Mutations in a minibinder against lysine N-acyltransferase MbtK

The target was lysine N-acyltransferase MbtK from Actinomycetota.

Target sequence: MRLGFRRLGEDDLPLLHEWLQREHVKRWWSKHETYAEVAGHYLPAIGGSEPTELYVIELDDRAAGFVQTYLVADYPEYEALVAAGDGVAGVDLFLADEGQTGRGIGSRVLAEFVRDIVFATSSTNACVADPDADNRASIRAFEKAGFAVVREFRDPHDQNRLHVLMRLDR

Starting binder sequence: METLAELLERKGPEGVTVEDLRRVYDENPLAFLAHPKGDSPAIRFMLALIRDGPDEVFRAFFELRARAFALHRERRARRGEEEEER

The predicted pose of the binder on its target:
Amino acid sequence: MRLGFRRLGEDDLPLLHEWLQREHVKRWWSKHETYAEVAGHYLPAIGGSEPTELYVIELDDRAAGFVQTYLVADYPEYEALVAAGDGVAGVDLFLADEGQTGRGIGSRVLAEFVRDIVFATSSTNACVADPDADNRASIRAFEKAGFAVVREFRDPHDQNRLHVLMRLDR
Amino acid sequence: METLAELLERKGPEGVTVEDLRRVYDENPLAFLAHPKGDSPAIRFMLALIRDGPDEVFRAFFELRARAFALHRERRARRGEEEEER
Repeated sequence: MRLGFRRLGEDDLPLLHEWLQREHVKRWWSKHETYAEVAGHYLPAIGGSEPTELYVIELDDRAAGFVQTYLVADYPEYEALVAAGDGVAGVDLFLADEGQTGRGIGSRVLAEFVRDIVFATSSTNACVADPDADNRASIRAFEKAGFAVVREFRDPHDQNRLHVLMRLDR
Repeated sequence: METLAELLERKGPEGVTVEDLRRVYDENPLAFLAHPKGDSPAIRFMLALIRDGPDEVFRAFFELRARAFALHRERRARRGEEEEER
């Protein structure tokens, strides 16, 4: 099985919209119901005016998921919530196919993405993620990829639900 | 100072003007910087404009948001420069 990452483009937006409607994705990514909402949210990053990098995850050259990365410091509210310091990147991802979740694919995607994309930038010293504390599969995937739990926090932007801050140092 | 959430509540997405957005930006440009994932006031505001706002206001929101990111990065770069010069 070959794993790859390519920048998400405007032509990928219909596929991203369809993926975001799937129940295993929507459970954790629930704010983008219509195509217009998805396009409006993601087009600025595709165009470079928002400092989040968007990628399509490819398995055997087929689109299989979504991953984004950003500098925590570019998002002051998030920086305040995680208190991670300078030089910290965040990542968020999902796999499009529910059958592939919990089978080790997620941890391999994370390990390769962080190694090859996030840590390719010399000023990035660590990577963080904050899965919902109830998303045990995500937490396991991050642990298998080398992330360690740092602390828990309540996220006011996710109905004050409990999140687990996970960190991988370079 | 009126927040994006308070502005949205007071006027609704159909009533917000470009002038309203510029006033909020001038007072606190960082109000336009959304959490990268989540249900922040800026994201809720953006979605409300997409659903029910005038196109002119929607475009102005994103232009101001782009300016806010650039301004925030500039301010951070100057702080780093000042710390090295200590």

All structures and changes in binding were computed predictions, and none was measured in the laboratory.

The first step gave the binder tryptophan in place of Phe69 and methionine in place of Arg73, both in helix 5. Phe69 had rested against target Glu50, Pro51 and Tyr75, and Arg73 had formed a salt bridge with target Asp74. In this variant, the predicted interaction was greatly weakened. No reliable binding arrangement emerged, possibly because of the larger ring or the lost charge.

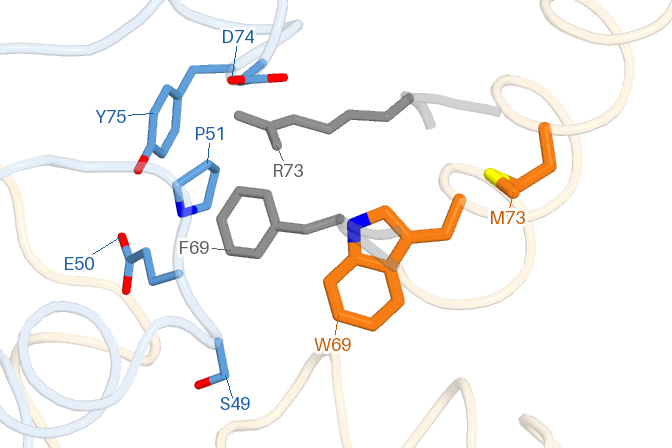
Tryptophan 69 and methionine 73 overlaid on the earlier pose near target Glu50, Asp74 and Tyr75, with old side chains gray, new ones orange and target residues blue. Each close-up shows one of several predicted models, with close polar atoms joined by dashes; the description keeps to bonds found in a majority of the models.

Next came valine in place of Lys37, a loop residue salt-bridged to target Asp92, and methionine in place of Ile50, which lay in helix 4 against target Ala36, Glu37 and Gly40. After these mutations, the predicted affinity was lower. Valine touched target Trp29 and Asp92 without a salt bridge, while methionine kept isoleucine's partners. Either shape may have fitted less well.

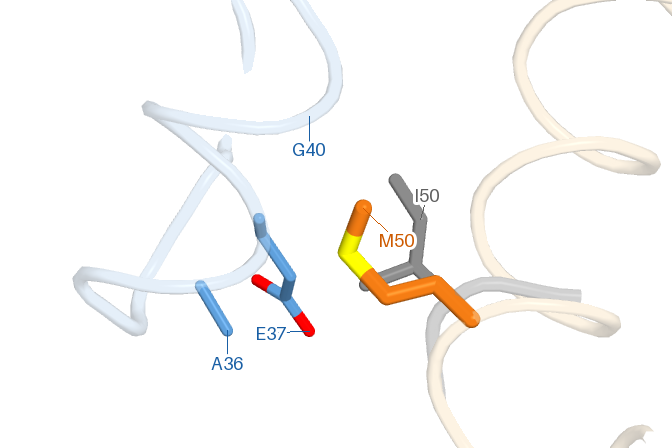
Methionine in place of Ile50, beside target Ala36, Glu37 and Gly40.

The third step put phenylalanine in place of loop residue Asp39, whose backbone had hydrogen-bonded to that of target His157, and lysine in place of Arg73, the partner of target Asp74. Introducing them produced a large decline in predicted binding. The binder shifted, neither new residue held a contact, and binder Ser40 left target His157, suggesting that the loop had been dislodged.

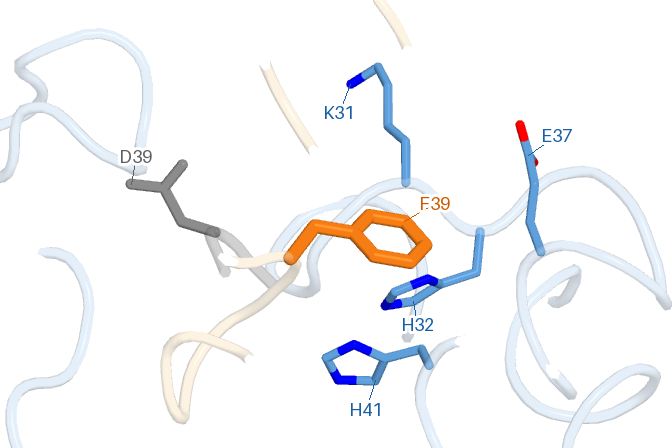
Phenylalanine in place of Asp39, with the old binder overlaid on the new pose, near target Lys31, His32, Glu37 and His41.

The fourth step combined glycine in place of Pro41, lysine in place of Arg51 and tyrosine in place of Phe69. In helix 4, Pro41 had grazed target His157 and Arg51 had paired with target Glu37; Phe69 had met target Glu50, Pro51 and Tyr75. The computed effect on binding was a large reduction. Tyrosine kept the ring's contacts, but glycine and lysine made no lasting ones, so a looser helix or the missing salt bridge may have contributed.

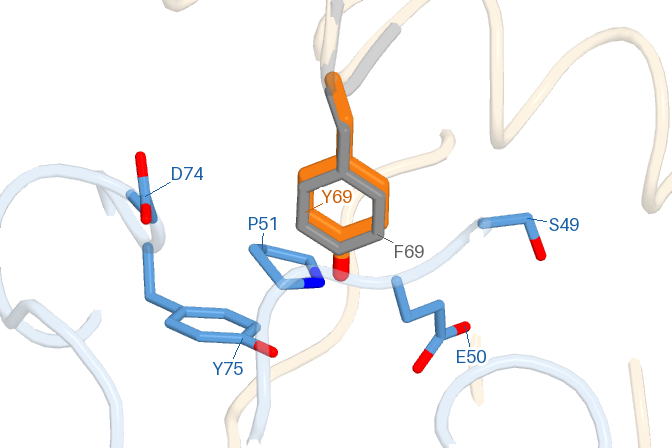
Tyrosine in place of Phe69, beside target Glu50, Pro51 and Tyr75.

The binder then received arginine in place of Ile50, which had faced target Ala36, Glu37 and Gly40, and phenylalanine in place of His72. From helix 5, His72 had hydrogen-bonded to the backbone of target Ala73 and touched target Asp74 and Pro76. Relative to the starting design, the pair made the modelled interaction far weaker. The binder could not be placed reliably, perhaps because arginine brought charge to a close-packed site or because phenylalanine could not supply the hydrogen bond.

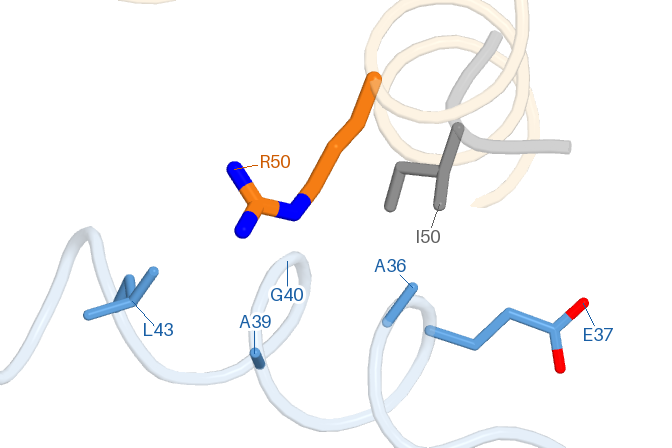
Arginine in place of Ile50, near target Ala36, Glu37 and Gly40.

The sixth step used alanine in place of both Leu30 and Pro36, and leucine in place of His72. Leu30 in helix 3 had brushed target Pro76, loop residue Pro36 had leaned on target Tyr70 and Tyr75, and His72 had bonded to target Ala73. In this variant, the predicted interaction was severely weakened. The complex was uncertain; losing proline's rigidity or histidine's hydrogen bond was a plausible cause.

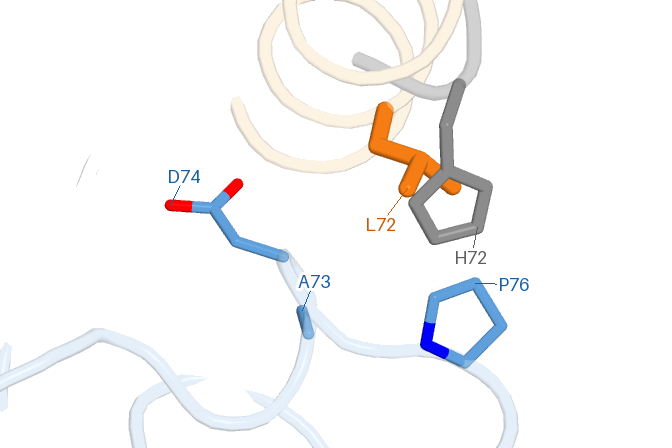
Leucine in place of His72, near target Ala73, Asp74 and Pro76.

The seventh step put phenylalanine in place of Pro41, valine in place of Ile50 and tyrosine in place of Arg76. Pro41 had skimmed target His157, Ile50 had covered target Ala36, Glu37 and Gly40, and Arg76 in helix 5 had touched target Ala73 and salt-bridged target Glu79 and Asp86. Afterwards, the expected affinity was much lower. Phenylalanine found no stable partner, valine reached only target Ala36, and tyrosine traded the salt bridges for a hydrogen bond to target Asp86. Reduced packing and lost charge may both have mattered.

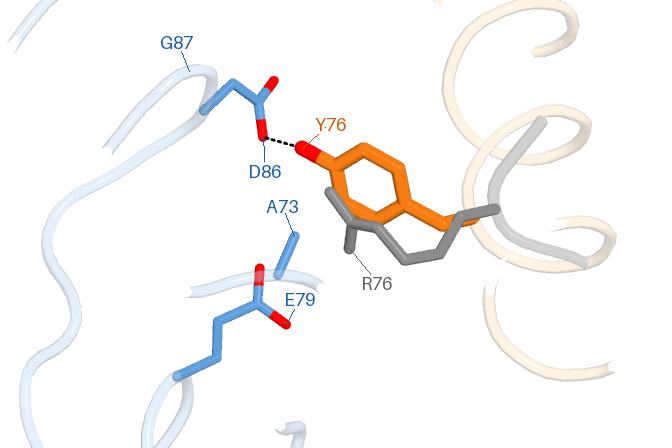
Tyrosine in place of Arg76, beside target Ala73, Glu79 and Asp86.

Next came glycine in place of loop residue Ala34 and phenylalanine in place of Ile43 in helix 4. The old residues had only grazed target Tyr75 and His41, respectively. Introducing the pair improved predicted binding, and both mutations were carried forward. Phenylalanine lay against target Ser30, His32 and His41, while glycine stayed marginal. Binder Pro36 and Lys37 gained backbone hydrogen bonds to target Gln68 and Ser30, respectively. The ring may have filled unused space and glycine relaxed the loop, but their effects were not separated.

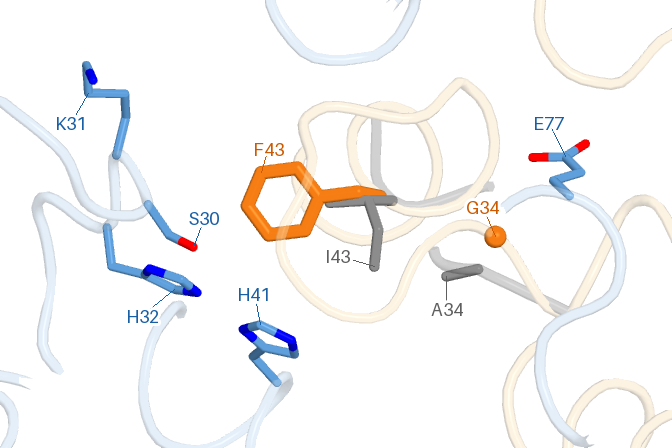
Phenylalanine in place of Ile43 and glycine in place of Ala34, with target Ser30, His32, His41 and Glu77.

The ninth step put lysine in place of Phe69 and tyrosine in place of both His72 and Arg76. Phe69 had covered the patch around target Pro51, His72 had bonded to target Ala73, and Arg76 had paired with target Asp86. Judged against the best design so far, the effect on predicted binding was a large reduction. No dependable arrangement was found, possibly because helix 5 had given up both packing and polar contacts.

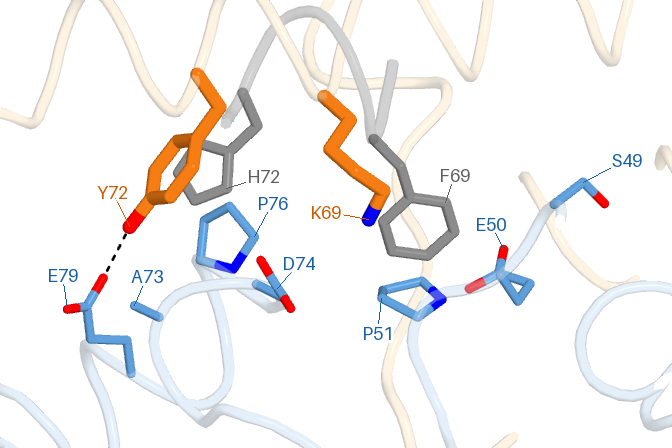
Tyrosine in place of His72 and lysine in place of Phe69, near target Glu50, Pro51, Ala73 and Pro76.

The tenth step combined leucine in place of Arg51, the salt-bridge partner of target Glu37, with valine in place of Phe69, which had met target Glu50, Pro51 and Tyr75. The pair made the computed interaction far weaker. The binder moved, leucine merely brushed target Ala36, and valine retained only target Pro51. The missing charge and smaller packing surface were likely contributors.

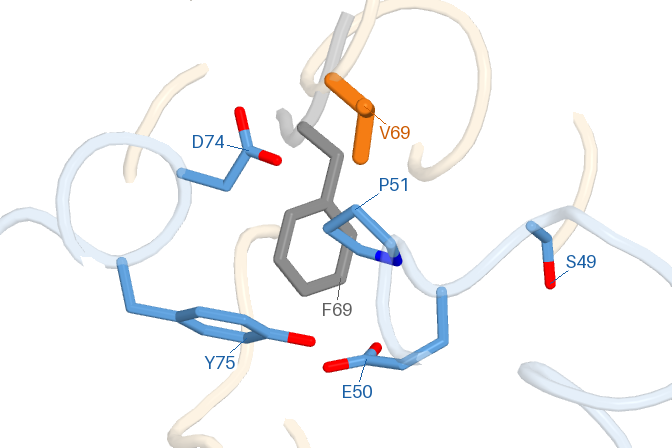
Valine in place of Phe69, near target Glu50, Pro51 and Tyr75.

The binder then received glycine in place of Lys37 and isoleucine in place of Phe62. Lys37 had engaged target Trp29, Ser30 and Asp92, and Phe62 in helix 5 had rested on target Pro44. In this variant, the predicted interaction was roughly preserved, and the mutations were not kept. Glycine lost lysine's contacts, isoleucine retained target Pro44, and binder Phe58 and Ala66 reached target Gly40 and Ser49, respectively. The lysine's salt bridge thus seemed either dispensable or offset by new packing.

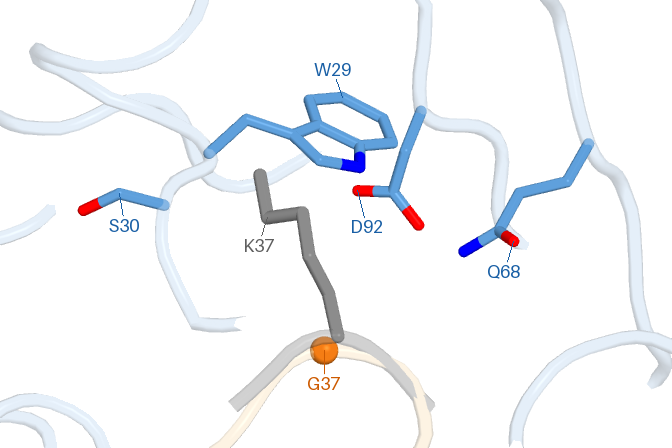
Glycine in place of Lys37, near target Trp29, Ser30 and Asp92.

The twelfth step put isoleucine in place of Phe62, asparagine in place of His72 and arginine in place of Gly80, all in helix 5. Phe62 had touched target Pro44, His72 had engaged target Ala73, Asp74 and Pro76, and Gly80 had lacked a partner. Afterwards, the predicted affinity was higher, and all three mutations were carried forward. Isoleucine still met target Pro44, asparagine kept the hydrogen bond to target Ala73, and arginine added a salt bridge to target Asp86. The contacts of binder Phe58 and Ala66 reappeared, and binder Arg76 regained target Glu79. Added positive charge and closer seating may have helped, though no mutation was tested alone.

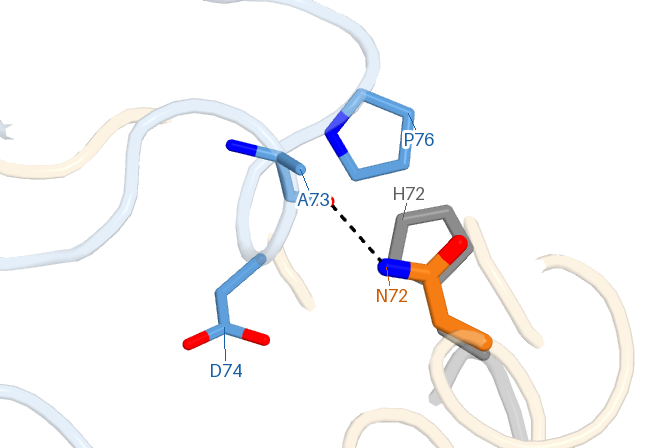
Asparagine in place of His72, beside target Ala73, Asp74 and Pro76.

Next came tyrosine in place of Phe58, histidine in place of Arg76 and leucine in place of Arg80. Phe58 in helix 5 had touched target Gly40, both arginines had paired with target Asp86, and Arg76 also with target Glu79. Introducing these mutations brought a steep decline in modelled binding. The binder's position was unresolved, plausibly because it had lost charge facing an acidic patch.

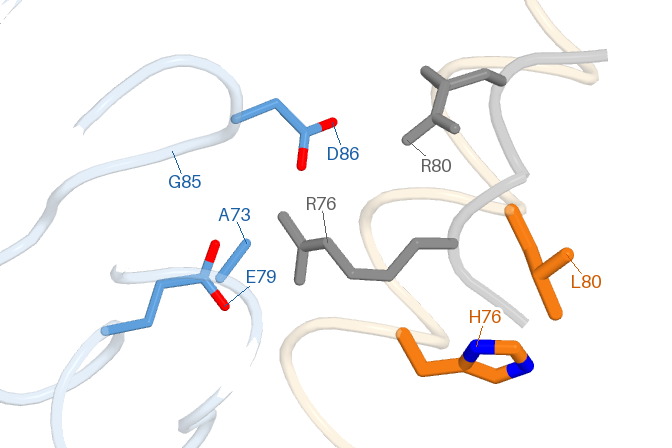
Histidine in place of Arg76 and leucine in place of Arg80, overlaid on the earlier pose near target Glu79 and Asp86.

The fourteenth step used alanine in place of loop residue Pro13 and glycine in place of Ala42 in helix 4. Neither old residue had consistently touched the target. The effect on predicted binding was a large reduction, leaving no reliable complex. Contacts did not explain this, although added flexibility may have unsettled the binder's fold.

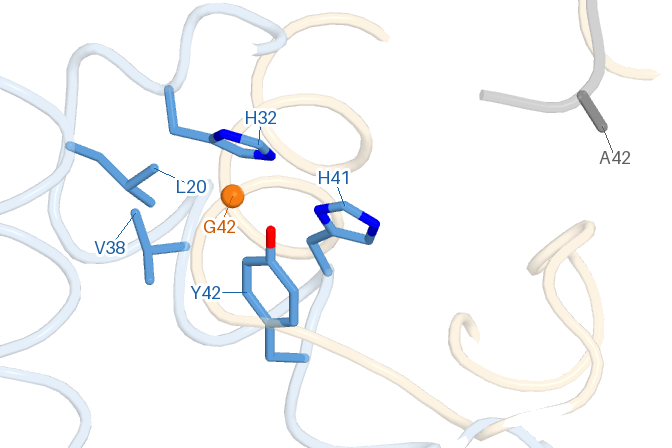
Glycine in place of Ala42, overlaid on the earlier pose near target His32, Val38 and His41.

The fifteenth step put aspartate in place of Leu30, which had grazed target Pro76, and alanine in place of Glu63, a helix 5 residue without a target partner. Relative to the best design so far, the predicted interaction was neither clearly stronger nor weaker, and the pair was not kept. Both positions stayed peripheral, which probably explained the tolerance.

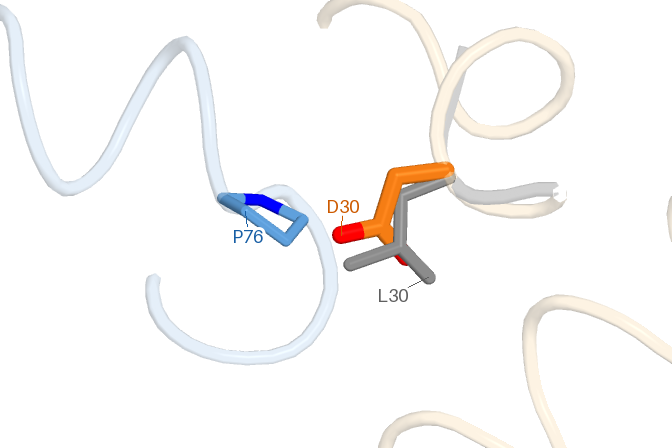
Aspartate in place of Leu30, near target Pro76.

The binder then received arginine in place of Gly34, asparagine in place of Gly38 and methionine in place of Arg73. In the loop, Gly34 had skimmed target Tyr75 and Glu77, and Gly38 target Ser30 and His157; Arg73 had paired with target Asp74. In this variant, the computed interaction was greatly weakened. No trustworthy placement emerged. The loop may have lacked room for larger residues, or the salt bridge may have been needed.

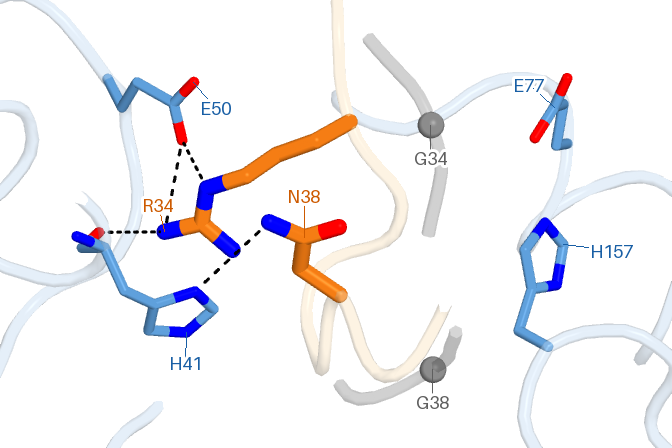
Arginine in place of Gly34 and asparagine in place of Gly38, near target His41, Glu50, Glu77 and His157.

The seventeenth step combined tyrosine in place of His35, lysine in place of Pro41 and histidine in place of Arg65. Loop residue His35 had lain against target Tyr78 and His157, Pro41 had brushed the latter, and Arg65 in helix 5 had salt-bridged target Glu50. Afterwards, the expected affinity was much lower. The arrangement was uncertain, leaving loop crowding and the lost salt bridge as possible causes.

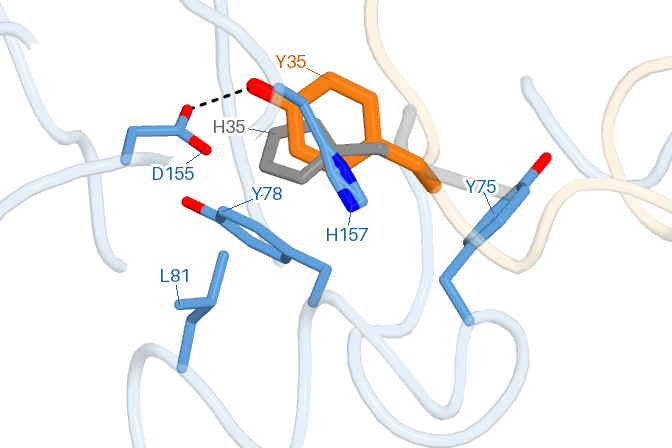
Tyrosine in place of His35, near target Tyr75, Tyr78 and His157.

The eighteenth step put alanine in place of Leu8, which had made no lasting target contact from helix 1, and aspartate in place of Leu30, at the edge of target Pro76. Introducing them gave no clear shift in predicted binding, and neither was kept. Both remained peripheral, and changes elsewhere, including binder Arg76 switching from target Glu79 to Asp74, appeared to balance out.

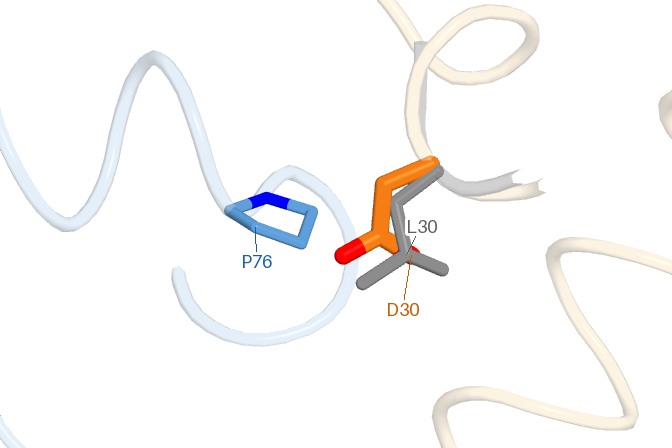
Aspartate in place of Leu30, shown with target Pro76.

The best design overall came from the twelfth step and was predicted to bind far better than the start. It carried Gly34, Phe43, Ile62, Asn72 and Arg80.

Final binder sequence: METLAELLERKGPEGVTVEDLRRVYDENPLAFLGHPKGDSPAFRFMLALIRDGPDEVFRAFIELRARAFALNRERRARRREEEEER

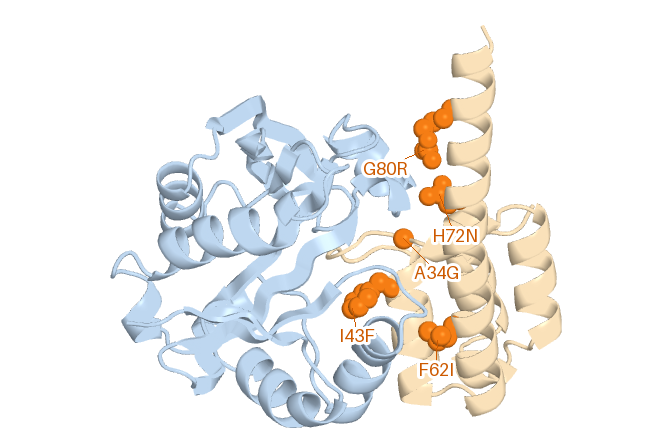
The final complex, with the target pale blue, the binder pale orange and side chains that differ from the start as orange spheres.

Because mutations came in groups, preferences at single positions remained inferences. The predictions favored binder arginines at 51, 65, 73, 76 and 80, facing target Glu37, Glu50, Asp74, Glu79 and Asp86. For packing, they favored binder Phe43 against target His32 and His41, binder Phe69 against target Pro51 and Tyr75, and isoleucines at 50 and 62 against target Gly40 and Pro44. Binder position 72 suited a compact polar side chain able to bond to the backbone of target Ala73. The favored binder loop had glycines at 34 and 38, with His35, Pro36 and Asp39 meeting the target's tyrosines and His157, whereas binder positions 8, 30, 37 and 63 tolerated some change. The predictions argued against removing the arginines, even for lysine at 51 or 73, replacing Ile50 or Phe69, putting leucine, phenylalanine or tyrosine at 72, or adding glycine to helix 4.